# Exploring a Minibinder Interface with a HypC Family Chaperone

Our target was a bacterial HypC/HybG/HupF family hydrogenase formation chaperone.

Target sequence: MCLAIPTQIVKLLDNQMALTSLSGVEKEISLSLLQEEVQAGDYVIVHVGYALSKLDEEDAKKTLAYFEELLDEERYQEESLK

Starting minibinder: HRRMIRVLREMFREIAREAREEGLSPVEAVAEQYVDAFLFFKSKGMSDREIREIGEDLLREFEGDEEIRTGLLAGAAELDAILAQ

Co-folded model of the target and the binder:
């Protein structure tokens, strides 16, 4: 199972580029390796400045929620060891 | 801490593998994902102490894999720079 932090497309740019945002940090990435069309609001998995796959919003939110769940468990363990 | 480390270990293994398959730098992919993951965790309340502890444990998980370790160290340095701003 491949798990990665998805980033959200904010807007499309010229020349197969897009602006993405994750946790308030914006980055320009290339869509040139992606085999399917995307629009603002879609999520992508990015490696080294290239979008490699697209996730729909529901799957991306499930992935982000999974990472939040890991954090909640970590914080519970931390609290228990005080 | 053990579940977090297990999940992150598998994530970084997969990121490195996928980067190699696409002809991209595994070191850069790991570093990039490190920054993204921990920025996300910090935005959800993970403390700087927790980030440091998890990063150290993660380096231990990749003993003997210098490519991934290099990426993790680069990501940690980049994260520190971002957070200092």
């Amino acid at each position: 199972m491949c798990l990665a932090i998805p980033t959200q497309i904010v807007k499309l740019l010229d020349n197969q580029m897009a602006l993405t945002s994750l946790s308030g940090v914006e980055k320009e990435i290339s869509l040139s390796l992606l085999q399917e069309e995307v629009q603002a609001g879609d999520y992508v998995i990015v490696h080294v400045g290239y979008a490699l796959s697209k996730l729909d919003e529901e799957d991306a939110k499930k992935t982000l929620a999974y990472f939040e769940e890991l954090l909640d468990e970590e914080r519970y363990q931390e609290e228990s060891l005080k | 801490h053990r579940r977090m480390i297990r999940v992150l270990r598998e994530m970084f293994r997969e990121i490195a593998r996928e980067a190699r398959e696409e002809g991209l730098s595994p070191v850069e992919a790991v570093a990039e994902q490190y920054v993204d993951a921990f920025l996300f965790f910090k935005s959800k309340g993970m403390s700087d102490r927790e980030i440091r502890e998890i990063g150290e444990d993660l380096l231990r998980e990749f003993e003997g894999d210098e490519e991934i370790r290099t990426g993790l160290l680069a990501g940690a340095a980049e994260l520190d720079a971002i957070l200092a701003q």

Every structure here was computed rather than measured, and every effect on binding is a prediction, drawn from how a structure model scored the interface.

## 1. L39I

We began in the binder's second helix with L39I, which scored about level with the starting design. Leucine had rested against target V25, and isoleucine did likewise, so either hydrophobic shape seemed to serve. The start remained our reference, the design to beat.

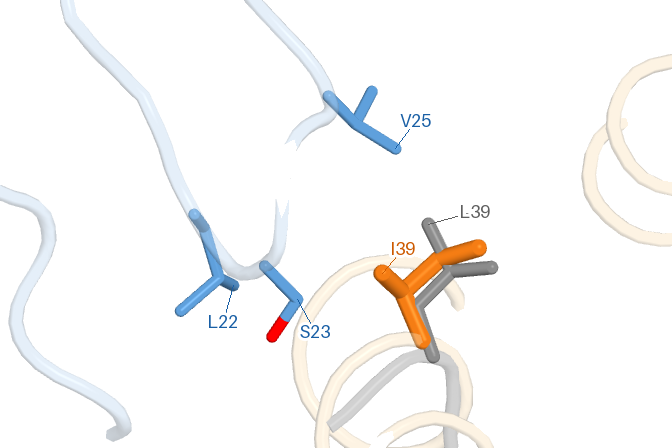
L39I beside target L22, S23 and V25, with the old side chain gray, the new one orange and target residues blue. Each close-up shows one of several predicted models, with close polar atoms joined by dashes; the text counts only contacts that most of the models share.

## 2. F41Y

F41Y, in the same helix, was superior by the score and became the reference. Phenylalanine had leaned on target F67. Tyrosine kept that contact, reached target L71 and hydrogen-bonded to the F67 backbone. The added hydroxyl plausibly anchored a ring that already suited this hydrophobic patch.

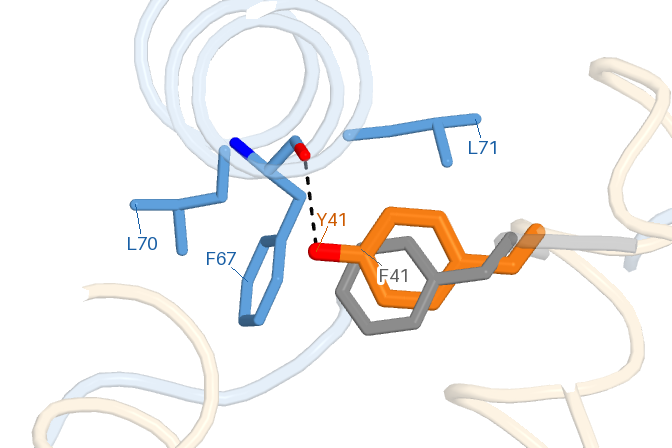
F41Y with target F67, L70 and L71.

## 3. R2M+L24F+D36R

R2M+L24F+D36R left the score essentially unchanged, and the reference stood. In the binder's loops, M2 gave up a salt bridge to target E74, while F24 added target L52. On helix 2, R36 traded a salt bridge with target K27 for contact with V46. Gains and losses may have cancelled.

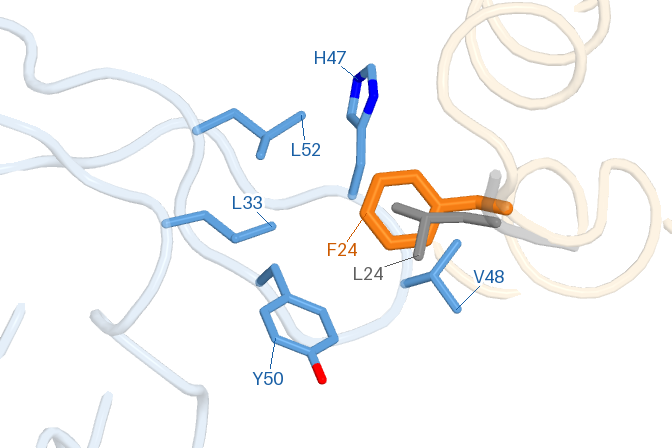
L24F among target H47, V48, Y50 and L52.

## 4. E22I

Next came E22I, at the end of helix 1, and it proved superior by the score. Glutamate had only grazed target L52, whereas isoleucine settled against it, probably a better match for a nonpolar neighbor. Our reference now carried F41Y+E22I.

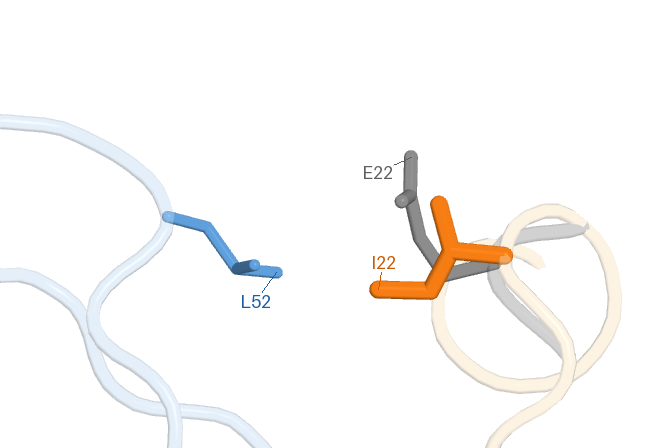
E22I next to target L52.

## 5. M11F

By the score, M11F was far inferior. Methionine, midway along helix 1, had lain against target L3 and F67. The ring added target A4 and I5, but binder R2 lost its salt bridge to target E74, and binder R3 lost target Y66. Perhaps the rigid bulk displaced the helix.

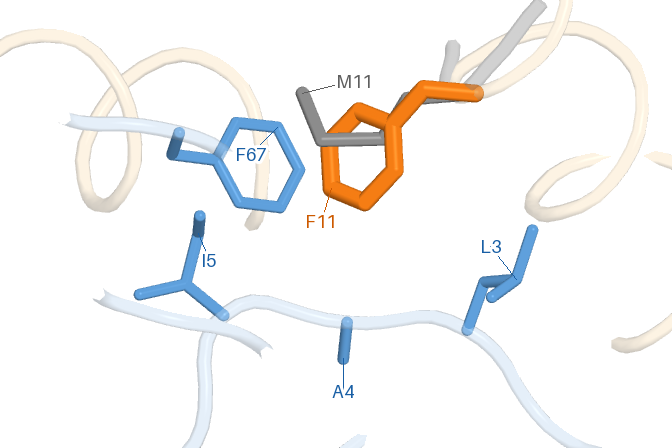
M11F amid target L3, A4, I5 and F67.

## 6. A19L+L39S+Y41M

The triple mutant A19L+L39S+Y41M scored as far inferior to the reference. On helix 1, L19 reached target H47, but S39 let go of target V25. M41 lost tyrosine's hydrogen bond and scarcely met target F67 and L71. Losing that anchor was a plausible cause, though we could not separate the three substitutions.

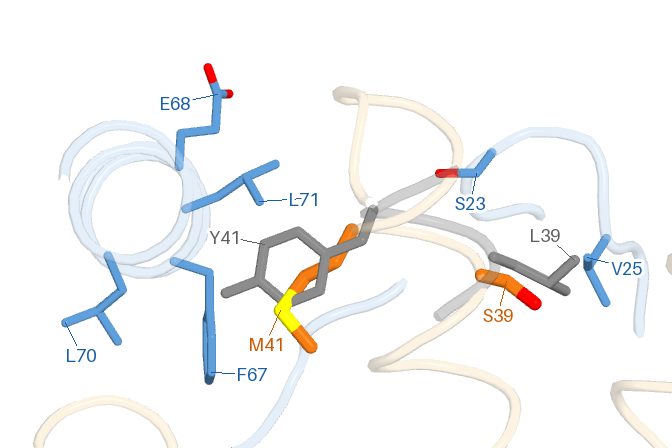
Y41M and L39S with target residues including V25, F67 and L71.

## 7. A19K

A19K, on its own, was far inferior by the score. Alanine had just brushed target H47, and lysine merely brushed V48. Meanwhile binder I15 and E18 lost their contacts with target H47, suggesting that a long, charged side chain disturbed the fit around that histidine.

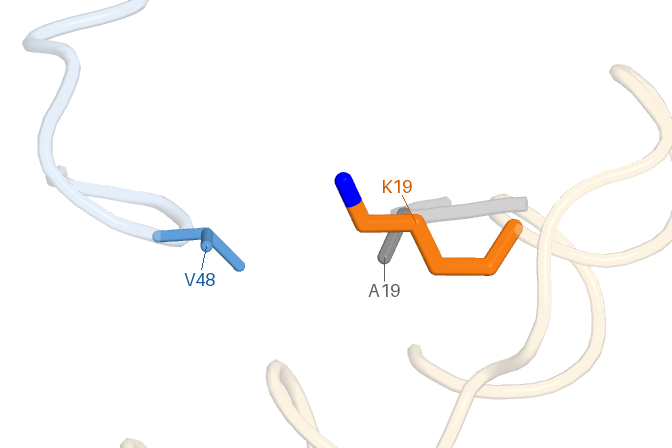
A19K near target V48.

## 8. R3L

With R3L, at the start of helix 1, the score hardly moved. Arginine had offered a hydrogen bond to target Y66 and a salt bridge to E73; leucine kept only the packing against target L70. Those polar links appeared dispensable, although the reference retained arginine.

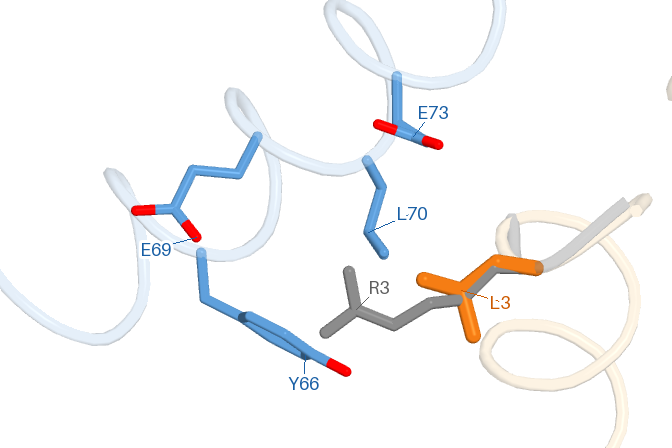
R3L facing target Y66, E69, L70 and E73.

## 9. E14Q+I15T+D36N

E14Q+I15T+D36N roughly tied with the reference and was not adopted. On helix 1, Q14 gained a hydrogen bond to the backbone of target L3, and T15 still met target H47. N36 lost the salt bridge to target K27 but stayed against I5 and L22. One polar link may have offset another.

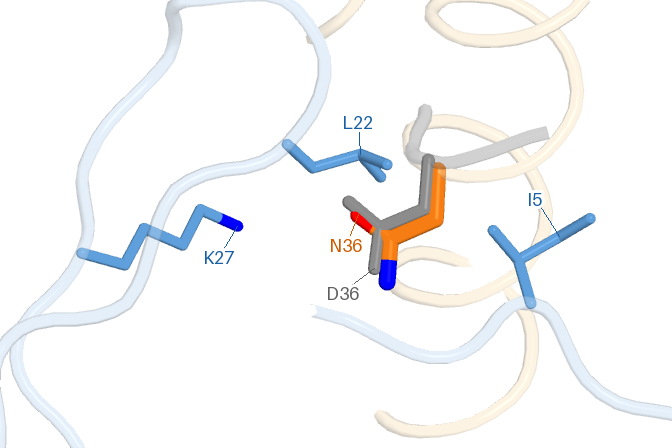
D36N with target I5, L22 and K27.

## 10. E50Y

Over in helix 3, E50Y came out inferior by the score. Glutamate had paired with target R75, despite lying near the like charge of target E78. Tyrosine instead touched and hydrogen-bonded to target E74, and binder G45 lost its backbone bond to target R75. The links to that arginine were apparently worth more.

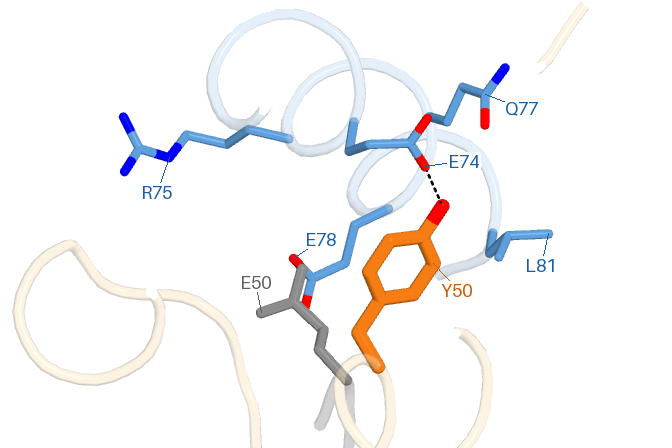
E50Y alongside target E74, R75 and E78.

## 11. D36N+A37L+S43E

Three substitutions in helix 2, D36N+A37L+S43E, gave a mutant that was superior by the score. N36 again gave up the salt bridge to target K27. However, L37 lodged against target I5 and F67, where alanine had hardly reached I5, and E43 turned a glancing contact with target S23 into a hydrogen bond. Fuller hydrophobic packing and the new bond could both have helped; neither was tested alone. All three substitutions joined the reference.

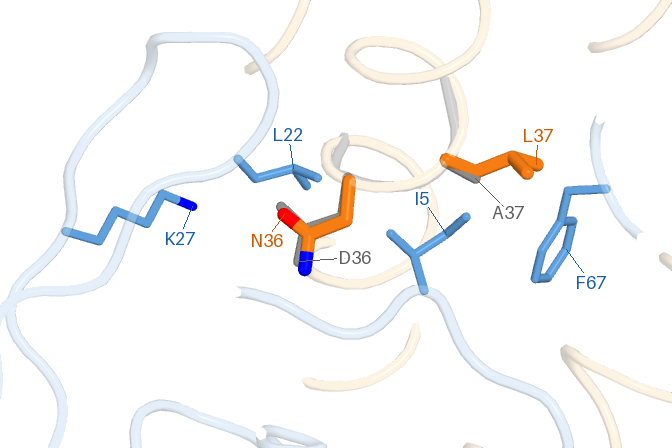
D36N and A37L with target I5, L22, K27 and F67.

## 12. R2S+E53R+E66P

R2S+E53R+E66P made no appreciable difference to the score, so the reference held. S2 replaced a salt bridge to target E74 with a hydrogen bond, and P66, in helix 4, made no lasting target contact. On helix 3, R53 exchanged a like-charge pairing for salt bridges to target E74 and E78. Attractive as those looked, the combination gained nothing.

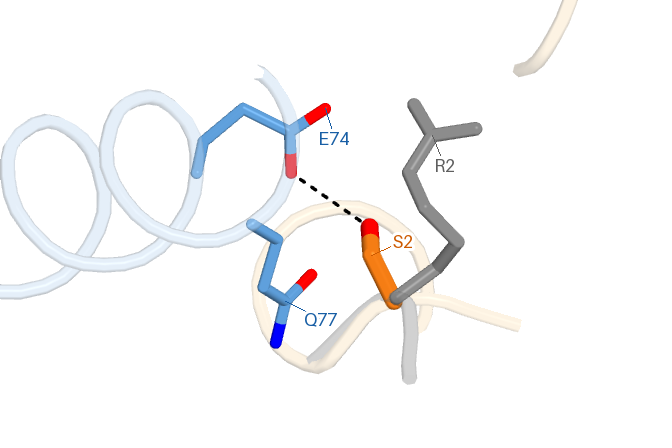
R2S near target E74 and Q77.

## 13. I15T

Taken alone, I15T scored on a par with the reference and was not kept. Isoleucine had pressed on target C2 and H47, which the smaller threonine scarcely reached. A new hydrogen bond from binder Q33 to the backbone of target I5 may have compensated.

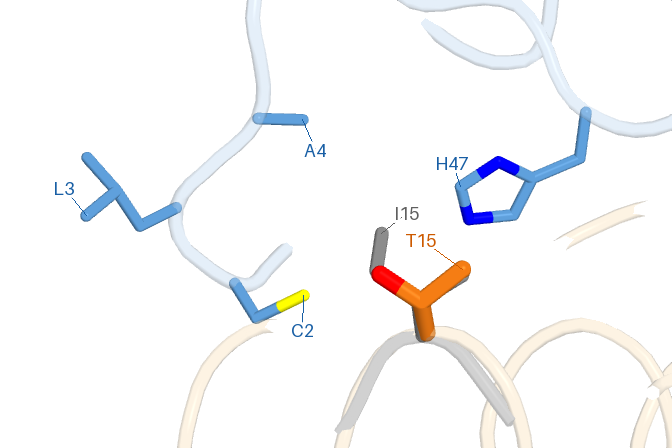
I15T with target C2, L3, A4 and H47.

## 14. Q33I

The score placed Q33I, in helix 2, as far inferior. Glutamine had sat against target A4, while isoleucine only skimmed A4 and V46. A branched, nonpolar side chain may have lacked the reach or polarity needed, but so small a contact change did not fully explain the drop.

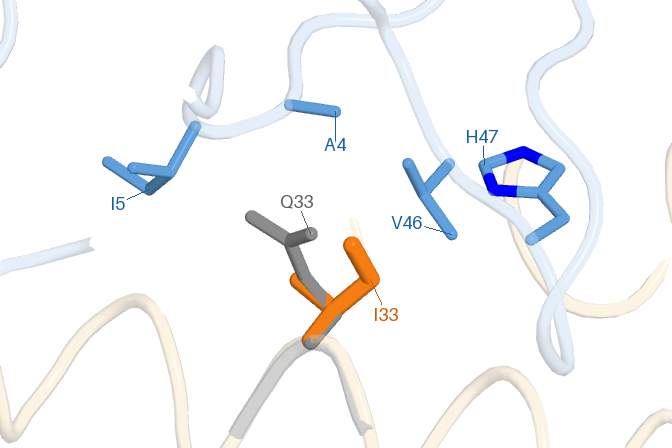
Q33I among target A4, I5, V46 and H47.

## 15. V7I+A19Q+L39Q

V7I+A19Q+L39Q was far inferior by the score. Locally, little changed: I7, on helix 1, kept target Y66 and L70, Q19 grazed target H47, and Q39 kept target V25 while losing a backbone hydrogen bond to S23. Elsewhere, the losses included binder E18's bond to target H47. That echoed A19K, making position 19 a suspect, though an unproven one.

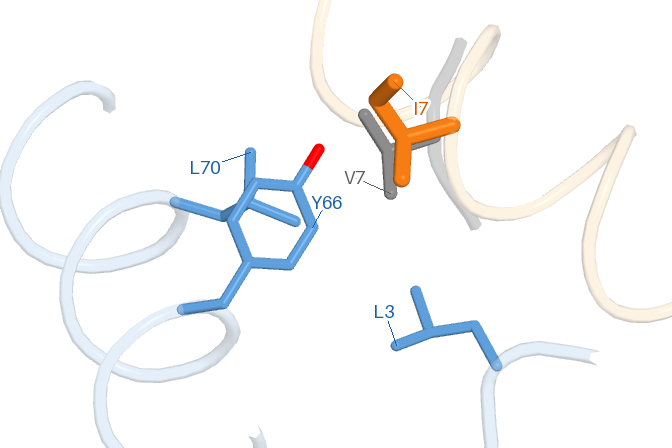
V7I beside target L3, Y66 and L70.

## 16. L24Y

In the loop after helix 1, L24Y proved inferior by the score. Leucine had covered target H47, V48 and Y50. Tyrosine kept only H47 of these and took up target L52, which binder I22 lost. Phenylalanine had been tolerated in a mixed mutant before I22 arrived, so the trouble may have been the hydroxyl or competition with I22.

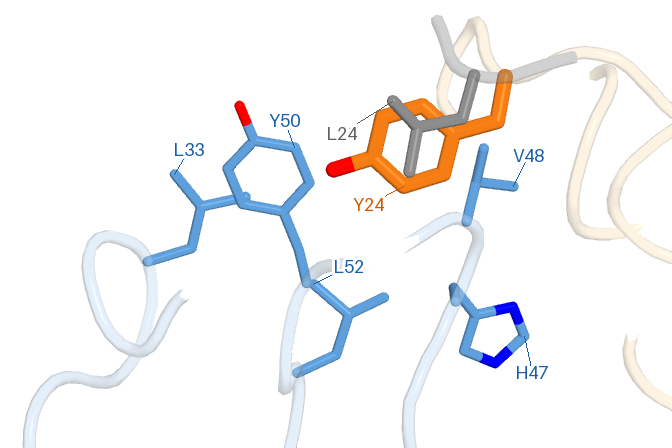
L24Y among target H47, V48, Y50 and L52.

## 17. V7K+I15Q+E28Y

For V7K+I15Q+E28Y, the score was far inferior. Q15 added hydrogen bonds to target H47 and the L3 backbone, and Y28, on helix 2, kept target V48. But K7 lost target Y66, and binder E18 and L24 lost their links to target H47. A charge against target L70 or rearrangement around the histidine might have outweighed the new bonds.

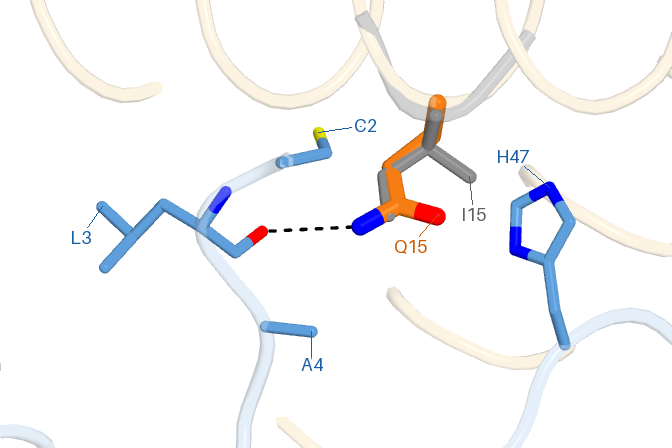
I15Q with target C2, L3, A4 and H47.

## 18. I15V+E18D+E50V

The mutant I15V+E18D+E50V was far inferior to the reference by the score. V15 preserved contact with target C2 and H47, but D18, one carbon shorter than glutamate, lost the hydrogen bonds to both. V50 gave up the salt bridge to target R75. Either loss could have mattered, and this mutant could not tell them apart.

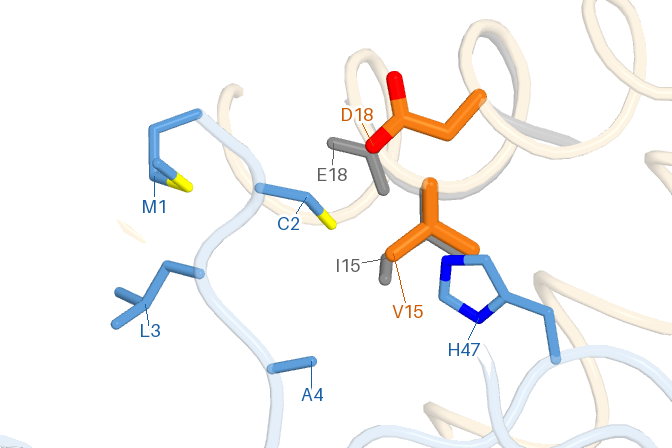
I15V and E18D with target residues including C2, L3 and H47.

## The resulting design

The best design overall was mutant 11, carrying E22I+D36N+A37L+F41Y+S43E. It was far superior to the start by the score, and its interface was predicted with confidence.

Final sequence: HRRMIRVLREMFREIAREAREIGLSPVEAVAEQYVNLFLFYKEKGMSDREIREIGEDLLREFEGDEEIRTGLLAGAAELDAILAQ

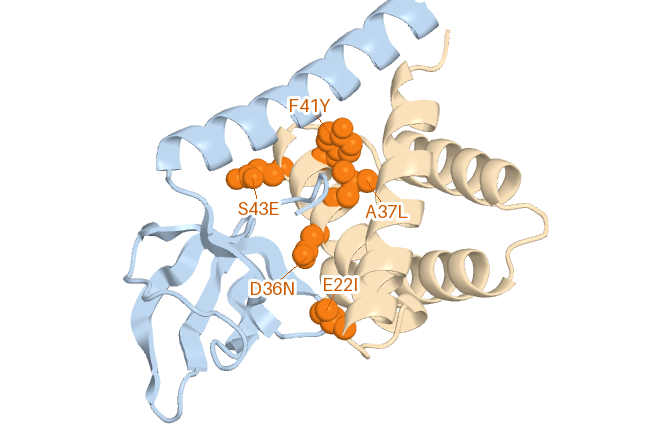
The whole final complex, with the target pale blue, the binder pale orange and side chains that differ from the start as orange spheres.

So what did this target want from a binder? The predictions favored hydrophobic coverage, secured by well-placed polar groups. Binder M4, V7, M11, L37, F40 and Y41 covered the target helix around F67, L70 and L71, along with nearby L3 and I5. Binder I22 and L24 covered target L52, H47, V48 and Y50. The clearest individual gains were a tyrosine at 41, able to bond to the target backbone, and an aliphatic side chain at 22.

Among the binder's polar positions, the predictions favored keeping glutamine at 33 and glutamate at 50, opposite target R75. More tentatively, they favored a glutamate at 18, long enough to reach target C2 and H47. N36, L37 and E43 were supported only as a set, while binder positions 3 and 15 tolerated some change, and 39 accepted isoleucine.

The predictions argued against phenylalanine at binder position 11, tyrosine at 24 or 50, and isoleucine at 33. They also favored keeping 19 small: every mutant that enlarged it was far inferior, although only lysine was tested alone. Extra contacts were no guarantee of better predicted binding, especially when existing ones were lost along the way.